Engineer: The target is a polymerase beta nucleotidyltransferase domain-containing protein from Lactococcus, possibly just one domain of it: MTVLTVGEIKEKIKPIIEKYGLKEVYLFGSYARGEADENSDVDLAFDYESSMIRGILGQIKLKTELESVLSLPVDLLTLDRVYENGRLENRLVKSFERDRVELVAR

The starting nanobody, numbered sequentially along its chain, is: QVQLQESGGGLVQAGGSLRLSCAASGSFDNVVYVDWDRQAPGKQRELVATIVNNGLTAYADSVKGRFTISRDNAKNTVYLQMNSLKPEDTAVYYCNALFLVAPAVLERYWGQGTQVTVSS

Co-folded model of the target and the binder:
Amino acid sequence: MTVLTVGEIKEKIKPIIEKYGLKEVYLFGSYARGEADENSDVDLAFDYESSMIRGILGQIKLKTELESVLSLPVDLLTLDRVYENGRLENRLVKSFERDRVELVAR
Amino acid sequence: QVQLQESGGGLVQAGGSLRLSCAASGSFDNVVYVDWDRQAPGKQRELVATIVNNGLTAYADSVKGRFTISRDNAKNTVYLQMNSLKPEDTAVYYCNALFLVAPAVLERYWGQGTQVTVSS
């Protein structure tokens, strides 16, 4: 099992970001905190509305492409899902906003 | 390099069934997913079904419940079972597959397509 650095994740997913026009992609969770181990998923959130990704079919294919290039399990959420889940309990929103790392290069 | 060959298309009456095959010239070991797309004359190509490397499947709304994608690993072949066919399913059907060809490098390969014609 390989644990990637944030820089390695950013570089490996860059072609996918460009292919699908992903305007916002955030790393969060244990990888973003520098606490990842061999059992950790790569936690990613992206802005669905501004992307070229459509429907569940598109999201499944995006997740699979990300997992293939990283050779690691990916937990993929839309930004809407992150903030929707936080409306009743804000632990996810608080940790996401505290920990997130922007992966789209400028 | 992997080559993909579709077969199984043809003319069928509405309500009938067809089974399309997509045979690969090489191994699917590094496949990320295999798609069936279709394109009717004068229309944009649309994604119909996908099967990903862990066996999960997904379908366009227009074909859910009527089409089933499956994979036979021993034959390096992916199938599209099409039931309850409608005239609007008339199109050229293309198999395509995305492969991990080098570390972090993805490449897509397409078949030449097979015609499906559904008469009313």

Analyst: All the structures and binding effects here come from computation rather than measurement.

Engineer: Following L98K in CDR3, how does the binder compare with the starting design?

Analyst: It is predicted to bind worse. A greasy leucine becomes a positively charged lysine, but neither version has a reliable pose, so no contact explains the drop.

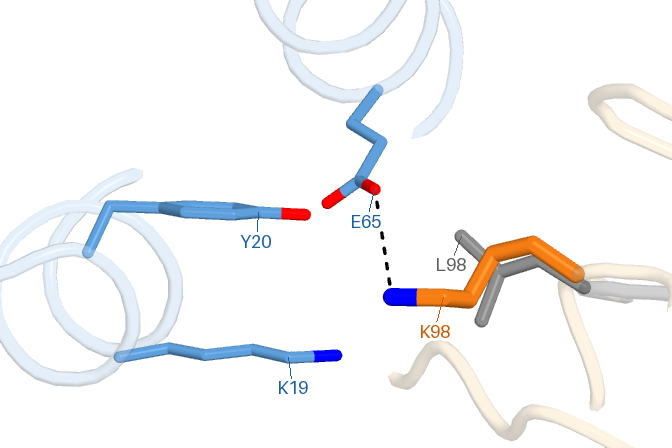
L98K near target Lys19, Tyr20 and Glu65, with the old side chain gray, the new one orange and target residues blue. Throughout, dashed lines are the polar contacts of just the one model drawn; the discussion ignores those that don't recur across predictions.

Engineer: What happens to binding in the Y33F mutant, in CDR1?

Analyst: It likely goes down. Phenylalanine keeps the ring and loses the hydroxyl. With both poses uncertain, I can't say what that hydroxyl does here.

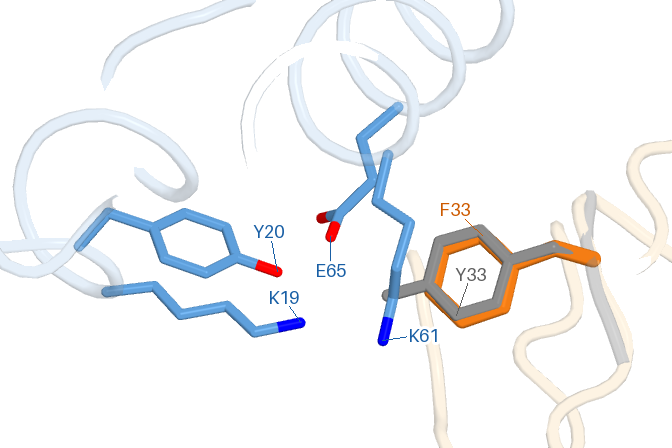
Y33F with target Lys19, Tyr20, Lys61 and Glu65.

Engineer: Is V32Y, also in CDR1, a help, a hindrance or neither?

Analyst: A predicted hindrance. Tyrosine is much bulkier than valine, but again neither complex is defined well enough to give a cause. The starting design remains the current lead.

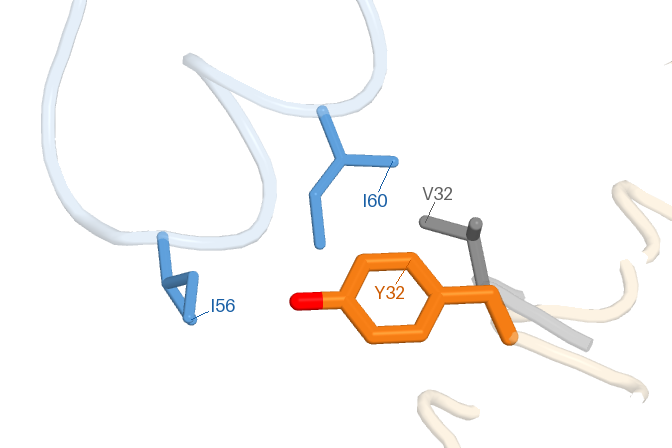
V32Y with target Ile56 and Ile60, the old binder laid onto the new pose.

Engineer: After T50V in CDR2, how well does this binder bind?

Analyst: Far better than before, by prediction. A credible pose emerges, with the binder's Val50 grazing Leu57 and Lys61 in a helical part of the target. Valine is shaped like threonine but has a methyl in place of the hydroxyl, which may suit the leucine and the lysine's hydrocarbon stem. Such light contact hardly accounts for so large a gain, though. This mutant becomes the current lead.

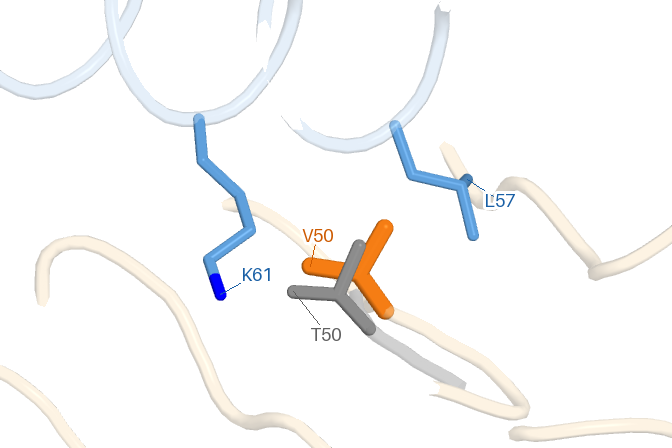
T50V with target Leu57 and Lys61.

Engineer: Following L98R, how does the binder compare with the current lead?

Analyst: It is expected to bind far worse. In the lead, the binder's Leu98 rests against target Glu65, and with arginine the pose becomes unreliable. A positive charge might seem a natural partner for glutamate, but the spot may need a compact nonpolar group.

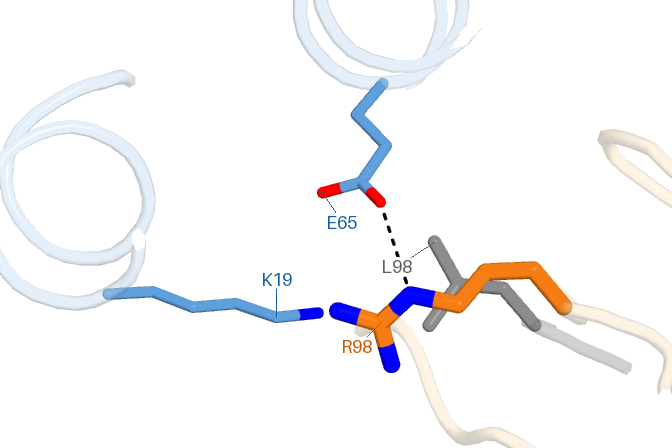
L98R with target Lys19 and Glu65.

Engineer: What happens to binding with D35Q in CDR1?

Analyst: It likely falls. The binder's Asp35 lies against target Lys61 and forms a salt bridge with it. Neutral glutamine offers only a hydrogen bond to that lysine, which suggests the negative charge matters.

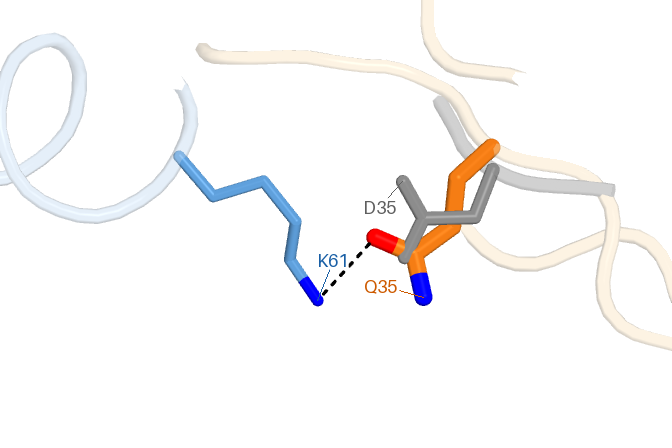
D35Q with target Lys61.

Engineer: What's your verdict on A104D in CDR3?

Analyst: A hindrance, in the predictions. The binder's Ala104 nestles against target Val69, whereas aspartate contacts target Lys12 and makes a salt bridge. The new charge pair apparently doesn't repay the lost hydrophobic contact.

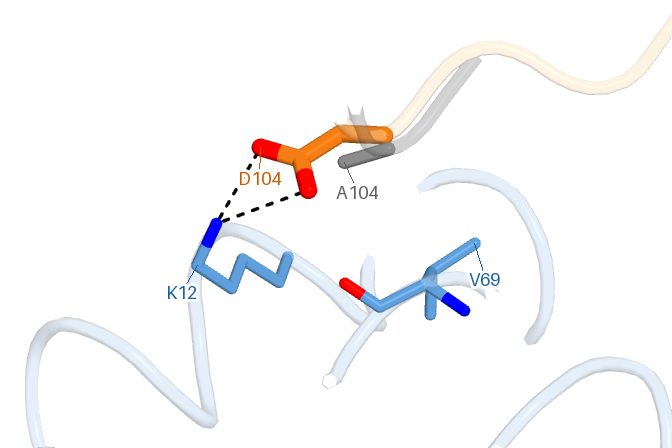
A104D with target Lys12 and Val69.

Engineer: After L98K, this time with Val50 in the binder, how well does it bind?

Analyst: Probably far less well than before. The leucine's contact with target Glu65 goes, and no dependable pose remains. Both long, positive replacements fare badly here, perhaps because they are costly to bury or repel the target's Lys19.

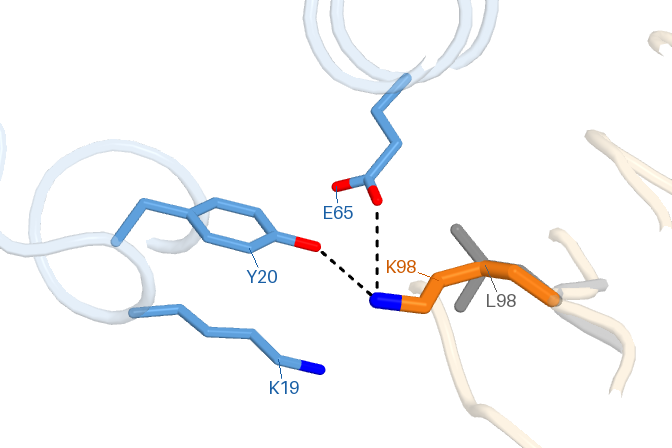
L98K with target Lys19, Tyr20 and Glu65.

Engineer: Following V52S in CDR2, how does the mutant compare with the current lead?

Analyst: Its predicted binding is much worse. The binder's Val52 sits against target Thr64, while the serine mutant has no trustworthy pose. Serine is smaller and polar, so it presumably can't supply the same nonpolar surface.

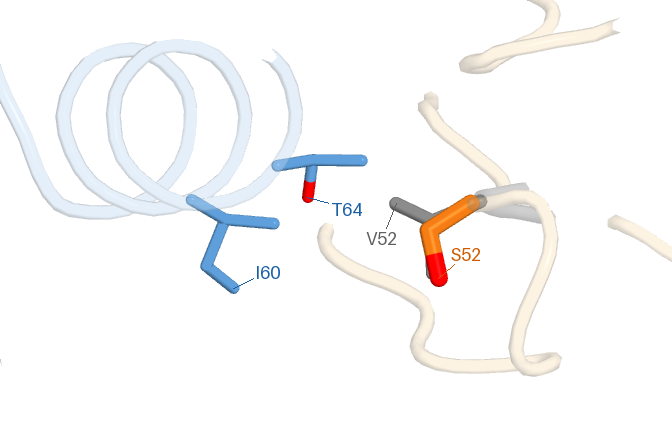
V52S with target Ile60 and Thr64.

Engineer: What happens to binding in the Y33R mutant?

Analyst: It likely drops sharply. The binder's Tyr33 lies across target Lys61, Thr64 and Glu65, and hydrogen-bonds to that glutamate. With arginine, the pose is no longer clear. A flexible, charged chain seems a poor substitute for a flat ring with a polar tip.

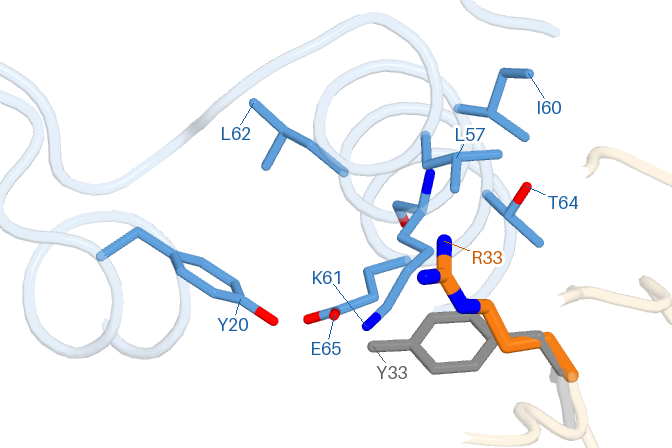
Y33R laid onto the earlier design's pose, with target residues including Tyr20, Lys61, Thr64 and Glu65.

Engineer: Does V32I help, hinder or do neither?

Analyst: It is predicted to hinder. Isoleucine meets the same target residues as valine: Thr64, Glu65 and Ser68. Elsewhere, the binder's Leu106 loses touch with target Ile16. The extra carbon may nudge the binder's seating, but the local contacts show no cause.

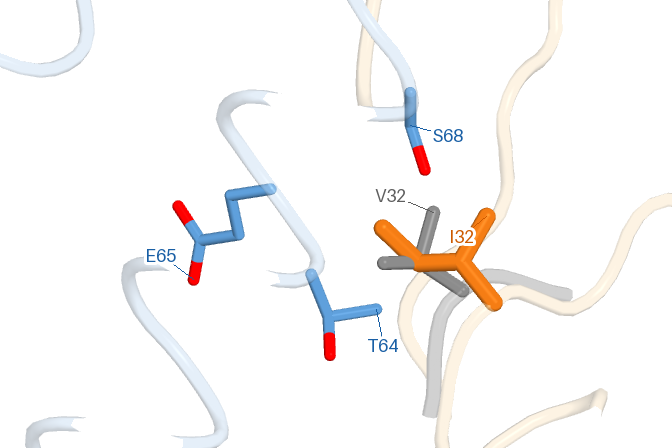
V32I with target Thr64, Glu65 and Ser68.

Engineer: After Y59A in CDR2, how well does this binder bind?

Analyst: Probably better than before, though the contacts don't explain it. Tyrosine and alanine both just brush target Leu57. The binder's Leu106 also loses target Ile16 here, so that loss alone need not be harmful. The current lead now carries T50V and Y59A.

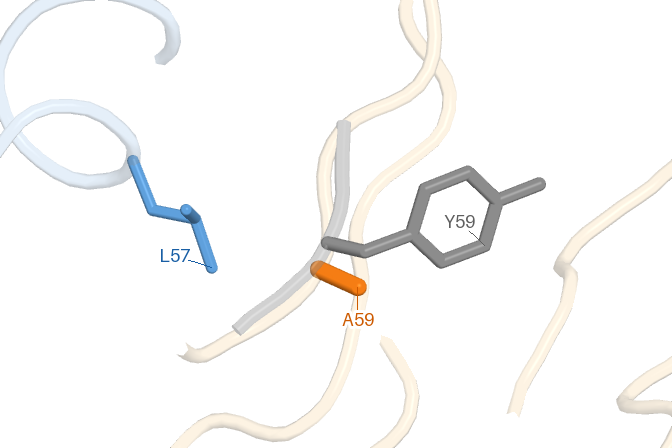
Y59A with target Leu57.

Engineer: Following R108D in CDR3, how does the binder compare with that lead?

Analyst: It is predicted to bind better. The binder's Arg108 sits near two like charges, target Lys19 and Lys61, whereas aspartate forms a salt bridge with Lys19. Turning repulsion into attraction is the likely reason.

Other contacts shift too. The binder's Leu47 gains target Lys61 and its Leu106 regains target Ile16, while its Val32 leaves target Glu65 and its Ala58 leaves target Leu57. R108D joins the current lead.

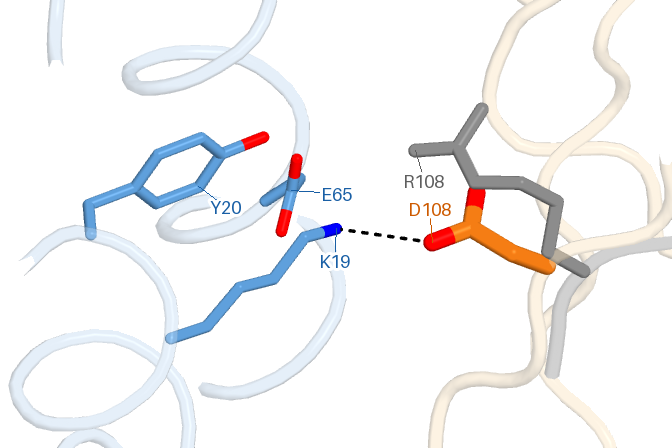
R108D with target Lys19, Tyr20 and Glu65.

Engineer: What happens to binding with Y33R on this background?

Analyst: It likely falls a long way. In this lead, the binder's Tyr33 hydrogen-bonds to target Tyr20 and Glu65 and covers Lys61, Thr64 and Glu65. Arginine makes a salt bridge with Glu65, touches Lys61 and hydrogen-bonds to its backbone, but also brings positive charge near target Lys19 and Lys61.

The binder's Val52 and Leu106 lose target Thr64 and Ile16 as well. Repulsion and poorer packing seem to outweigh the salt bridge. Since phenylalanine also fares worse in the starting design, ring and hydroxyl may both count.

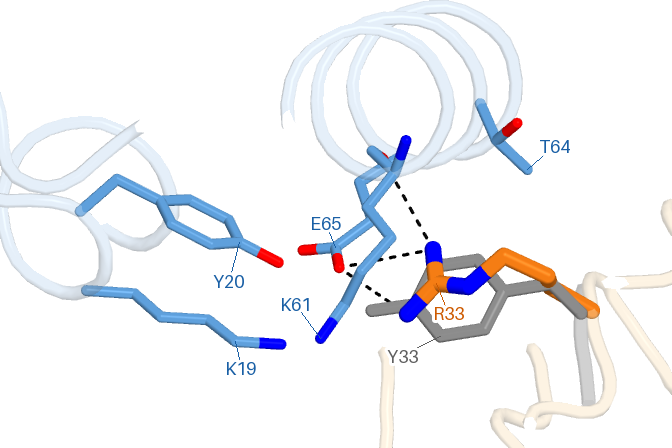
Y33R with target Lys19, Tyr20, Lys61, Thr64 and Glu65.

Engineer: What's your verdict on L56Y in CDR2: help, hindrance or neither?

Analyst: Neither, really, as modelled. The binder's Leu56 has no consistent contact with the target, and tyrosine reaches target Ile60. That added contact, perhaps too peripheral, brings no clear gain, so the lead keeps leucine.

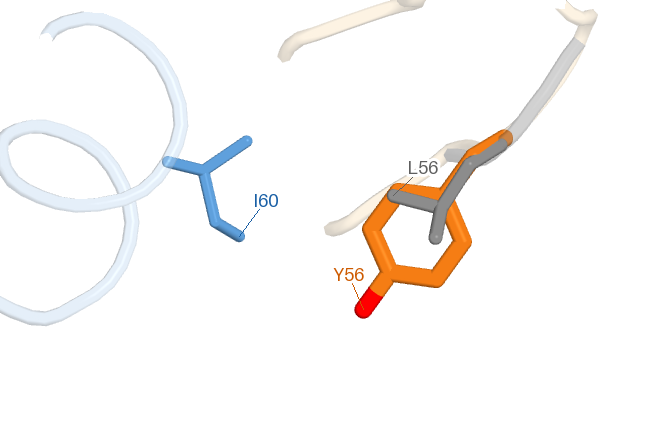
L56Y with target Ile60.

Engineer: After A59Y, which restores the original tyrosine, how well does the binder bind?

Analyst: Probably about as well as before. Either residue only skims target Leu57. Alanine's earlier advantage doesn't show with Asp108 in the binder, so it may be modest or depend on context. The current lead keeps Ala59.

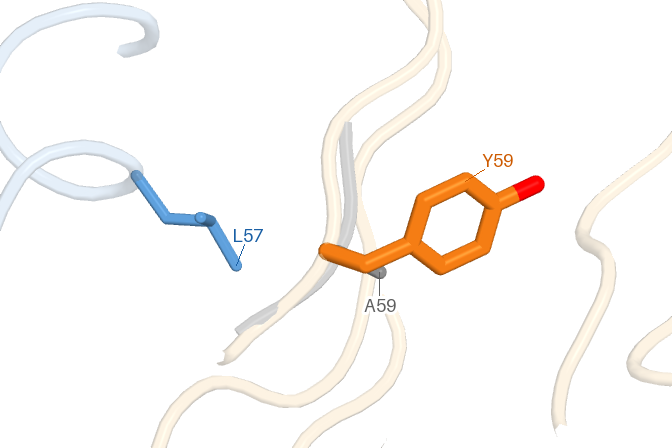
A59Y with target Leu57.

Engineer: Which design comes out best overall?

Analyst: The one carrying T50V, Y59A and R108D, which has a confidently modelled interface and is predicted to bind far better than the start: QVQLQESGGGLVQAGGSLRLSCAASGSFDNVVYVDWDRQAPGKQRELVAVIVNNGLTAAADSVKGRFTISRDNAKNTVYLQMNSLKPEDTAVYYCNALFLVAPAVLEDYWGQGTQVTVSS

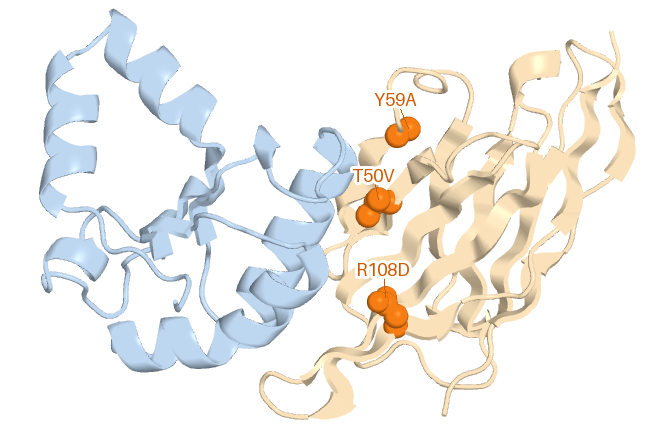
The whole final complex, with the target pale blue, the binder pale orange and side chains that differ from the start as orange spheres.

Engineer: So what does this target want from a binder?

Analyst: The predictions favor close, largely nonpolar packing on its helices, with negative charges facing two of its lysines. At the center, the binder's Tyr33 spans target Lys61, Thr64 and Glu65 and hydrogen-bonds to Tyr20 and Glu65. The binder's Asp35 pairs with target Lys61, and its Asp108 with target Lys19.

Around these, the predictions favor compact hydrophobic side chains. The binder's Val50, source of the largest gain, joins framework Leu47 against target Leu57 and Lys61. Its Val52 meets target Thr64, its Val32 meets Thr64 and Ser68, its Leu98 meets Glu65, and its Ala104 meets Val69. Its Leu106 covers target Ile16, Glu65 and Val69, although neither Leu47 nor Leu106 is tested by replacement. Binder positions 56 and 59 look more tolerant.

The predictions disfavor positive charge at binder positions 33, 98 and 108, removing the hydroxyl at 33 or the charge at 35, extra bulk at 32, and the polar residues tried at 50, 52 and 104. A new salt bridge looks worthwhile where it replaces repulsion, but not where it costs existing packing.